Researcher: The target is plasmid stabilization system protein ParE from Methylophilus rhizosphaerae: MQVIFTQGAIDDLSDLKQSLKPELWKTTKKELEDKLKFIEKNPLAQPVPLELQDINSDFRQGLTRYCRIIYEVVEDNIYIYLICNQARDLNAVFFRRMSQHKI

The starting antibody Fv is: VH: QVQLVESGGGSVQPGRSLRLSCEASGFTFSENGMHWVRQPPGKGLEWVSSINDDGSSTAYADSVKGRFTISRDNARNSLYLQMNSLRLEDTAFYYCAKNQFPSPKPGQKEYYWGQGTLVTVSS VL: QSVLTQPPSASGTPGQRVTISCSGSSSNFRLSFIYWYQQLPGTAPKLLIYRNKKRPSGVPDRFSGSRSGTSASLAISGLRSEDEADYYCAAVDPSSKSPTVFGTGTKVTVL

The predicted pose of the binder on its target:
């Protein structure tokens, strides 16, 4: 099983790094890395977020203290779609993210 | 109901220009990325260009870079393709398309295409 | 622009199963989702399968997709005369803003 970051998720990490104070970023990065390792080993153990239960895909979330990771298991791959602050409106952020550039 | 209607196709000589329009309805246009895909008569599909929801990011196929410009007007629910320096190989049906991913509710189409407008480039 | 390879044609009799292959280079398939489109004569393409094997609402379950390595397959079971159409695969890379790469197309004929 391979973890694959979408460009949006890569941009999310860069945005988090730029917006957080250095000490908070260091802690946040560590917690995200640990959660991603857990997801890689236990991809189906994480819950479907309530906000996304109505859609035609099985998105799952991993939580850290300050962040939410939205991902999906497709075949042998784990696609990381979004990494955001837990306070963000997930429907607004995620739905808009996934409506970009793809055909 | 989602509707995409292309217009602006026609016959022109090589080296000339055309501007295609796509009028959208039945969804929130300003929240969706939009695309142009072409199909030469009797042949396969080729992606041409894409634009994100606010127009800040665009992409082009190598075969059209520098000649075609995608744009949008969110106030008018309109997508455009400015085609300059047209060549014989640009002859095709041009489709306007949207992508609504993930599919948010049962019965909603994740992808939708217009009916196409024909561009013919000939001497 | 690179392209995915499909057989130019496939055929079957009503009720049979028809499969259509779609293959590409490792770079076209690496980390990409495979989509399938049906194009009935004189109409715009219609999505049949997205993200390798998922069906949109309204697409019958006799259409199925699969993927292995650098190859993908669309299967049409219980073939019907209305399935006579052109079928295109496409590779969509969710990790980049790279363009969608379409297949060469397969004409399915119902005998």
């Amino acid at each position: 099983m391979q973890v694959i970051f979408t460009q949006g998720a890569i941009d999310d990490l860069s945005d988090l790094k730029q917006s957080l104070k250095p000490e908070l970023w260091k802690t946040t990065k560590k917690e995200l890395e640990d959660k991603l390792k857990f997801i890689e080993k236990n991809p189906l153990a994480q819950p479907v977020p309530l906000e996304l239960q109505d859609i035609n895909s099985d998105f799952r979330q991993g939580l850290t203290r300050y962040c939410r990771i939205i991902y999906e298991v497709v075949e042998d791959n784990i696609y990381i779609y979004l990494i955001c602050n837990q306070a963000r409106d997930l429907n607004a952020v995620f739905f808009r993210r996934m409506s970009q550039h793809k055909i | 109901q989602v509707q995409l209607v292309e217009s602006g196709g026609g016959s022109v000589q090589p080296g000339r220009s055309l501007r295609l329009s796509c009028e959208a309805s039945g969804f929130t246009f300003s929240e969706n990325g939009m695309h142009w895909v072409r199909q030469p008569p009797g042949k396969g599909l080729e992606w041409v260009s894409s634009i994100n929801d606010d127009g800040s990011s665009t992409a082009y196929a190598d075969s059209v870079k520098g000649r075609f410009t995608i744009s949008r007007d969110n106030a008018r629910n309109s997508l455009y393709l400015q085609m300059n320096s047209l060549r014989l190989e640009d002859t095709a049906f041009y489709y306007c398309a949207k992508n609504q991913f993930p599919s948010p509710k049962p019965g909603q189409k994740e992808y939708y295409w217009g009916q196409g407008t024909l561009v013919t480039v000939s001497s | 622009q690179s392209v995915l390879t499909q057989p130019p044609s496939a055929s079957g009799t009503p009720g049979q199963r028809v499969t259509i292959s779609c293959s590409g280079s490792s770079s076209n398939f690496r980390l990409s989702f495979i989509y399938w489109y049906q194009q009935l004569p004189g109409t715009a393409p219609k999505l049949l399968i997205y993200r390798n094997k998922k069906r949109p609402s309204g697409v019958p379950d006799r259409f199925s997709g699969s993927r292995s390595g650098t190859s993908a397959s669309l299967a049409i079971s219980g073939l019907r005369s209305e399935d006579e159409a052109d079928y295109y695969c496409a590779a969509v890379d969710p990790s980049s803003k790279s363009p969608t790469v379409f297949g060469t197309g397969t004409k399915v004929t119902v005998l």

Modeller: The structures are computed, so every effect on binding is a prediction, not a measurement.

Researcher: Numbering sequentially along each chain, what about D to R at position H:53, S to D at H:57 and P to I at L:94?

Modeller: H:D53 salt-bridges target R96 and hydrogen-bonds target Q100, L:P94 contacts target Y79, and H:S57 has no steady partner. The step is predicted to impair binding. No reliable pose emerges, but arginine may repel R96.

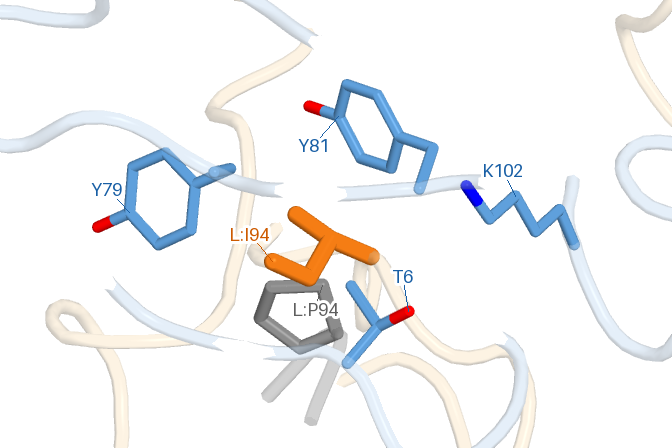
P to I at L:94 near target T6 and Y79, with the old side chain gray, the new orange and target residues blue. The close-ups each come from a single predicted structure, whose polar contacts are dashed; a bond that most other predictions lack is treated as absent in the text.

Researcher: And H to N at position H:35, L to V at L:31 and K to S at L:54?

Modeller: Leaving target residues unprefixed, H:H35 contacts K102 and I103, L:L31 contacts I4, and L:K54 salt-bridges E72. This is predicted to improve binding and becomes the running best. H:N35 keeps I103, L:S54 grazes D58, and L:V31 keeps I4 while adding a backbone hydrogen bond to Y79. That bond may help, though no substitution is isolated.

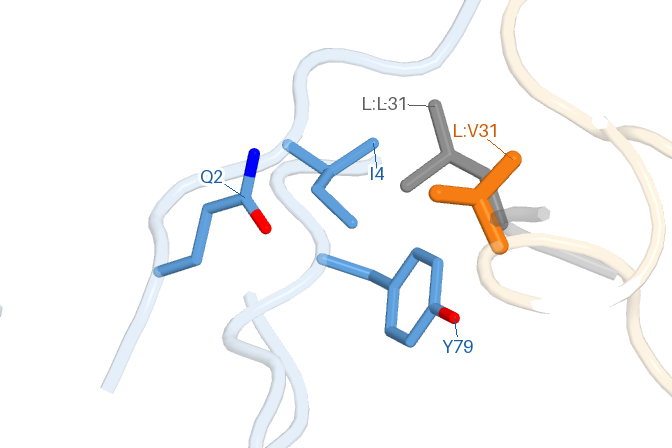
L to V at L:31, beside target I4 and Y79.

Researcher: What about V to D at position L:31 alone?

Modeller: Replacing that valine against I4 and Y79 is predicted to impair binding greatly. The pose is uncertain, but a charge probably suits hydrophobic I4 poorly.

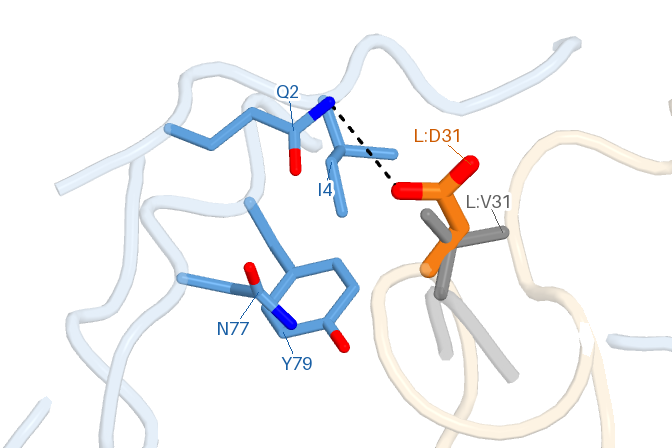
V to D at L:31, beside target I4 and Y79.

Researcher: Next, D to S at position H:53, F to A at H:101 and N to L at L:52?

Modeller: H:D53 holds R96 and Q100, H:F101 contacts F59 and M98, and L:N52 grazes V74 and E75. Predicted binding is about unchanged, so the running best stays. Serine still bonds Q100 without the salt bridge, and alanine only brushes F95. Leucine settles against V74 and E75, perhaps offsetting those losses.

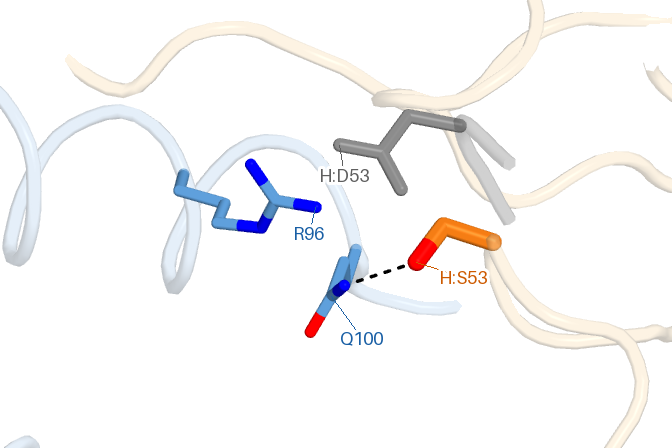
D to S at H:53, with target R96 and Q100.

Researcher: And G to E at position H:33, D to S at H:54 and K to I at L:97?

Modeller: H:G33 bonds backbone to backbone with S99, H:D54 salt-bridges R96, and L:K97 contacts Q7. The combination is predicted to impair binding severely. Without a dependable pose, the cause stays unclear.

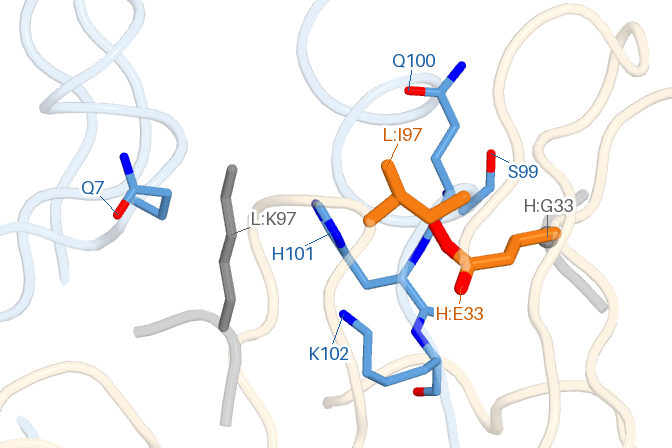
G to E at H:33 and K to I at L:97, with target Q7 and S99.

Researcher: How about D to E at position H:54, P to K at H:104 and Y to R at L:35?

Modeller: H:D54 pairs with R96, H:P104 rests against L52, I55 and F95 of the target, and L:Y35 grazes I103. These substitutions are predicted to impair binding. New contacts are unresolved, but charges near hydrophobic residues may be costly.

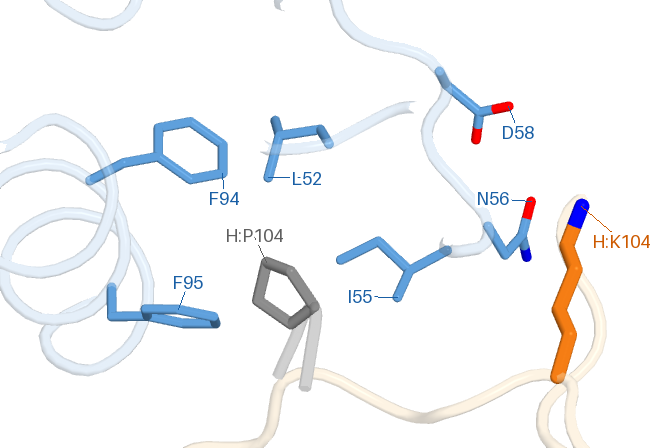
P to K at H:104, overlaid on the earlier pose near target I55 and F95.

Researcher: What of D to E at position H:54, with D to L at L:93 and S to L at L:95?

Modeller: H:D54 pairs with R96, L:D93 lacks a steady partner, and L:S95 skims I4 through Q7. This is predicted to impair binding greatly, with no trustworthy pose to explain why.

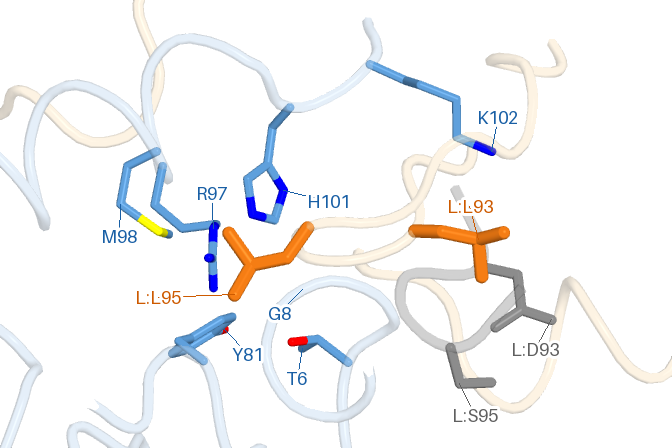
D to L at L:93 and S to L at L:95, overlaid on the earlier pose near target T6 and H101.

Researcher: And D to G at position H:54, R to Y at L:51 and S to T at L:95?

Modeller: H:D54 and L:S95 sit as before, while L:R51 contacts F59 and salt-bridges E72. The step is predicted to impair binding. Its pose is unreliable, but removing charged partners of R96 and E72 could explain it.

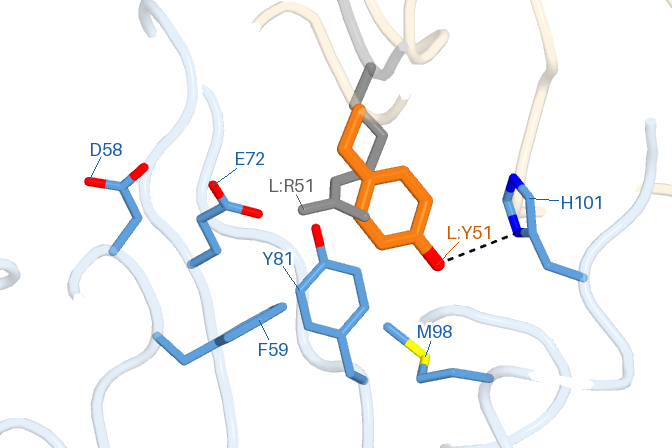
R to Y at L:51, near target F59 and E72.

Researcher: What does S to K at position L:95 do alone?

Modeller: The serine skims I4 through Q7. Predicted binding hardly changes, and the running best stands. Lysine contacts I4 and L:S96 regains a backbone hydrogen bond to K102, apparently for little net benefit.

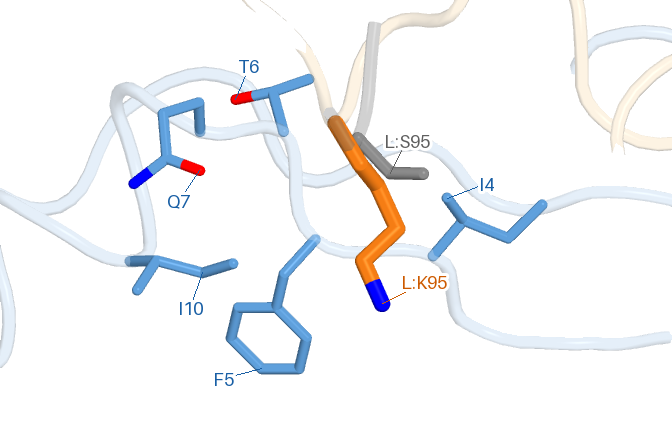
S to K at L:95, beside target I4 through Q7.

Researcher: And P to V at position H:102?

Modeller: This proline has no steady contact in the running best. The substitution is predicted to improve binding greatly and is carried forward. Valine nestles against F59 and M98, while H:N35 and H:K98 gain hydrogen bonds to the backbones of I103 and S99, respectively. A compact hydrophobe probably suits this patch, and removing proline may let the loop settle.

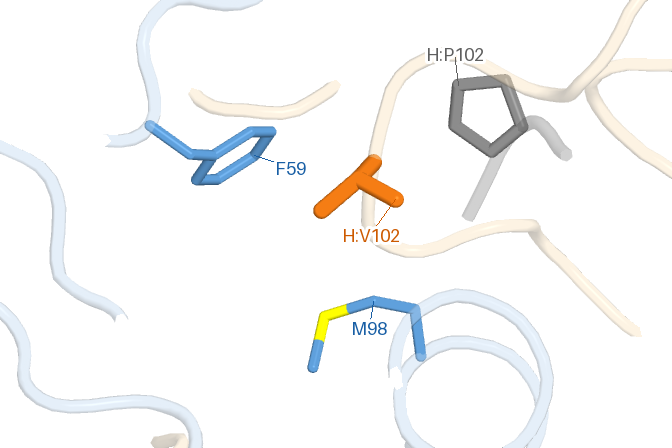
P to V at H:102 near target F59 and M98, with the old binder overlaid on the new pose.

Researcher: Then N to Q at position H:99, V to Y at H:102 and S to V at L:95?

Modeller: H:N99 contacts I103, H:V102 contacts F59 and M98, and L:S95 skims I4 through Q7 and I10. Together these are predicted to impair binding. Glutamine bonds the I103 backbone, tyrosine adds I55 and F95, and L:V95 stays peripheral, but H:K98 loses S99. Extra bulk may shift the loop.

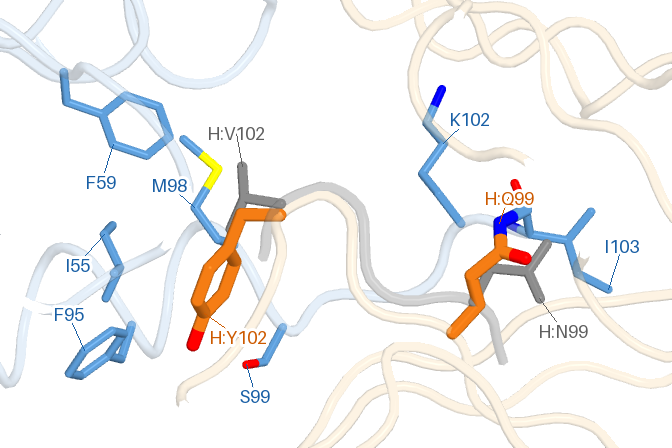
V to Y at H:102 and N to Q at H:99, with target F59, M98 and I103.

Researcher: What about S to T at position H:50, D to E at H:53 and P to N at L:99?

Modeller: H:S50 and L:P99 graze K102, and H:D53 holds R96 and Q100. This step is predicted to impair binding sharply. Both grazing contacts disappear, and H:K98 loses S99. Glutamate keeps the salt bridge but loses the Q100 hydrogen bonds that aspartate and, partly, serine make, so it may be too long.

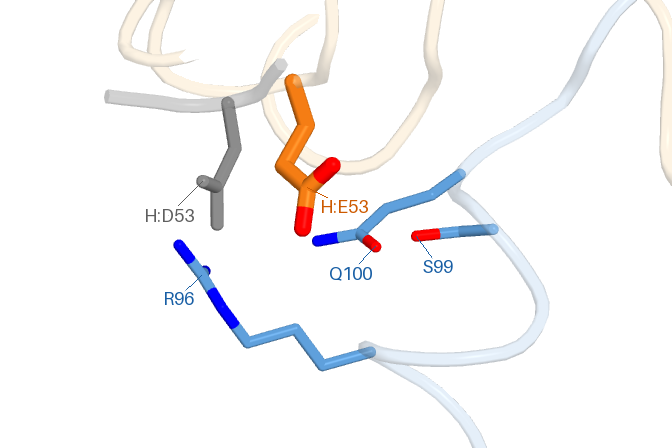
D to E at H:53, with target R96 and Q100.

Researcher: And A to I at position H:97, R to N at L:30 and F to V at L:33?

Modeller: H:A97 brushes I103, L:R30 has a backbone hydrogen bond to N77, and L:F33 covers V74 and Y79. The set is predicted to impair binding greatly. No convincing pose results, though losing aromatic packing may contribute.

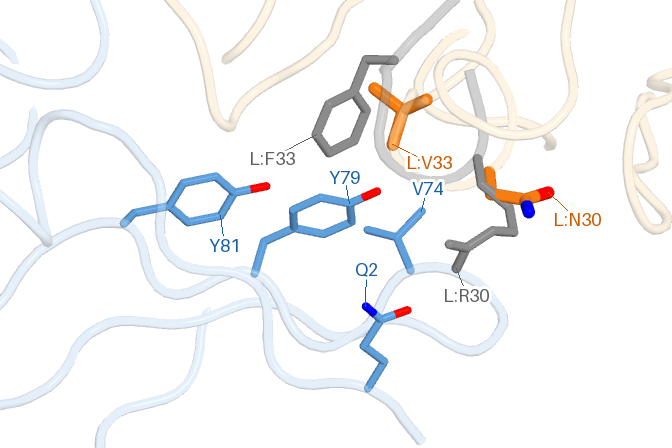
F to V at L:33 and R to N at L:30, near target V74 and Y79.

Researcher: Next, S to P at position H:50, F to L at H:101 and V to Y at L:31?

Modeller: H:S50 grazes K102, H:F101 contacts Y81, M98 and H101 of the target, and L:V31 holds I4 and Y79. This is predicted to impair binding severely. Tyrosine preserves valine's contacts, but proline and leucine make no steady ones. Lost packing or a proline-distorted strand could be responsible.

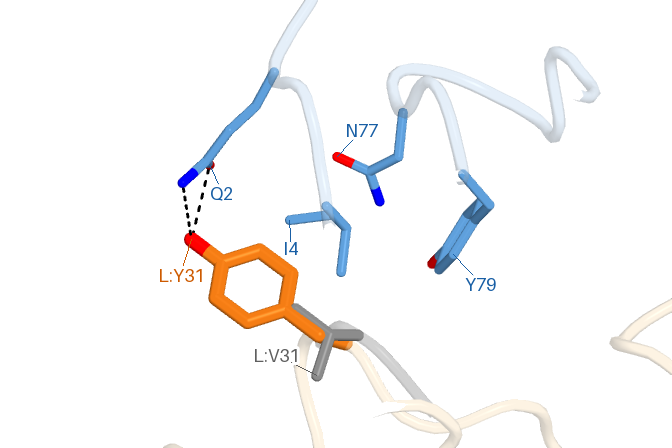
V to Y at L:31, beside target I4 and Y79.

Researcher: How about R to E at position L:30, S to K at L:54 and S to T at L:95?

Modeller: L:R30 bonds N77, L:S54 lacks a steady partner, and L:S95 skims I4 through Q7 and I10. The step is predicted to improve binding and becomes the running best. Glutamate and threonine touch the target only lightly, the restored lysine salt-bridges D58, and L:F33 regains Y81. Those gains may outweigh H:K98 losing S99, though credit cannot be divided.

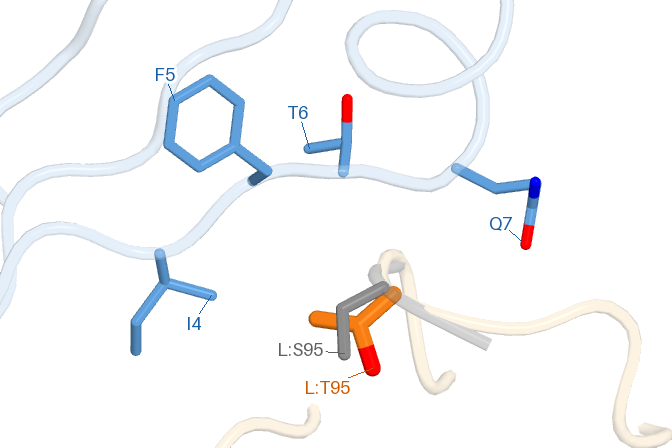
S to T at L:95, beside target I4 through Q7.

Researcher: And G to E at position H:33 alone?

Modeller: Glycine bonds the S99 backbone. Replacing it is predicted to impair binding. That bond survives, but H:N35 and H:D53 lose backbone hydrogen bonds with I103 and Q100, suggesting the side chain nudges the target's tail aside.

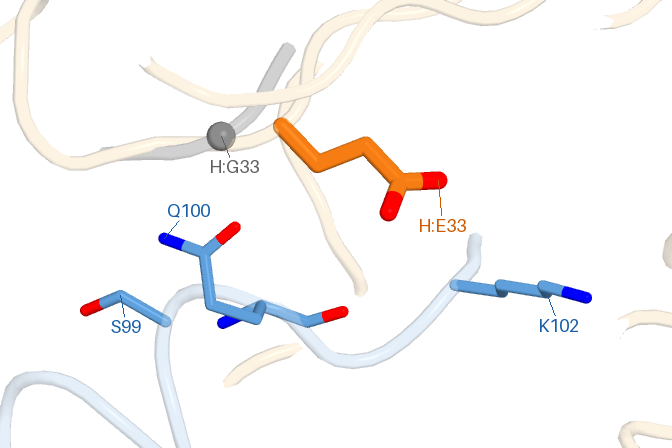
G to E at H:33, near target S99 and Q100.

Researcher: What about S to Q at position H:103, F to Y at L:33 and K to L at L:97?

Modeller: H:S103 brushes I55, L:F33 covers V74, Y79 and Y81, and L:K97 grazes Q7 and K102. These are predicted to impair binding greatly. The pose is too uncertain to supply a reason.

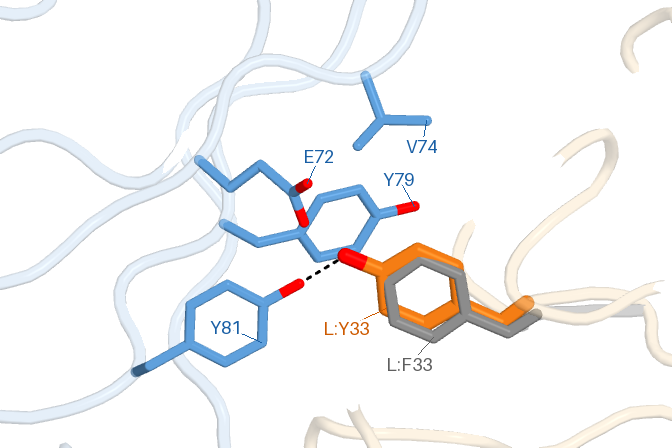
F to Y at L:33, near target V74, Y79 and Y81.

Researcher: Which design is best overall?

Modeller: The one carrying H:N35, H:V102, L:E30, L:V31 and L:T95, a combination predicted to improve binding greatly over the start: VH: QVQLVESGGGSVQPGRSLRLSCEASGFTFSENGMNWVRQPPGKGLEWVSSINDDGSSTAYADSVKGRFTISRDNARNSLYLQMNSLRLEDTAFYYCAKNQFVSPKPGQKEYYWGQGTLVTVSS VL: QSVLTQPPSASGTPGQRVTISCSGSSSNFEVSFIYWYQQLPGTAPKLLIYRNKKRPSGVPDRFSGSRSGTSASLAISGLRSEDEADYYCAAVDPTSKSPTVFGTGTKVTVL

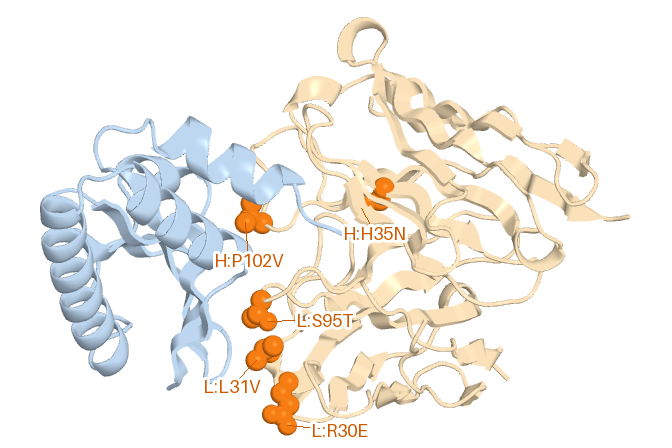
The final complex, with the target pale blue, the binder pale orange and side chains differing from the start as orange spheres.

Researcher: What does this target want from a binder?

Modeller: The predictions favor enclosing its tail, with H:N35 and L:T100 bonding the I103 backbone and hydrophobic framework residues around I103. They favor compact, hydrophobic H:V102 against F59 and M98, the clearest single gain, beside aromatic H:F101. Short acidic side chains at H:53 and H:54 suit R96, although losing H:D53 and H:F101 is tolerated in one combination.

On the light chain, they favor hydrophobic L:V31 against I4, aromatic L:F33 over V74, Y79 and Y81, and positive L:R51 and L:K54 facing E72 and D58. They disfavor aspartate at L:31 and glutamate replacing H:G33. Less certainly, since other substitutions accompany them, they also disfavor long side chains at H:53 and tyrosine at H:102.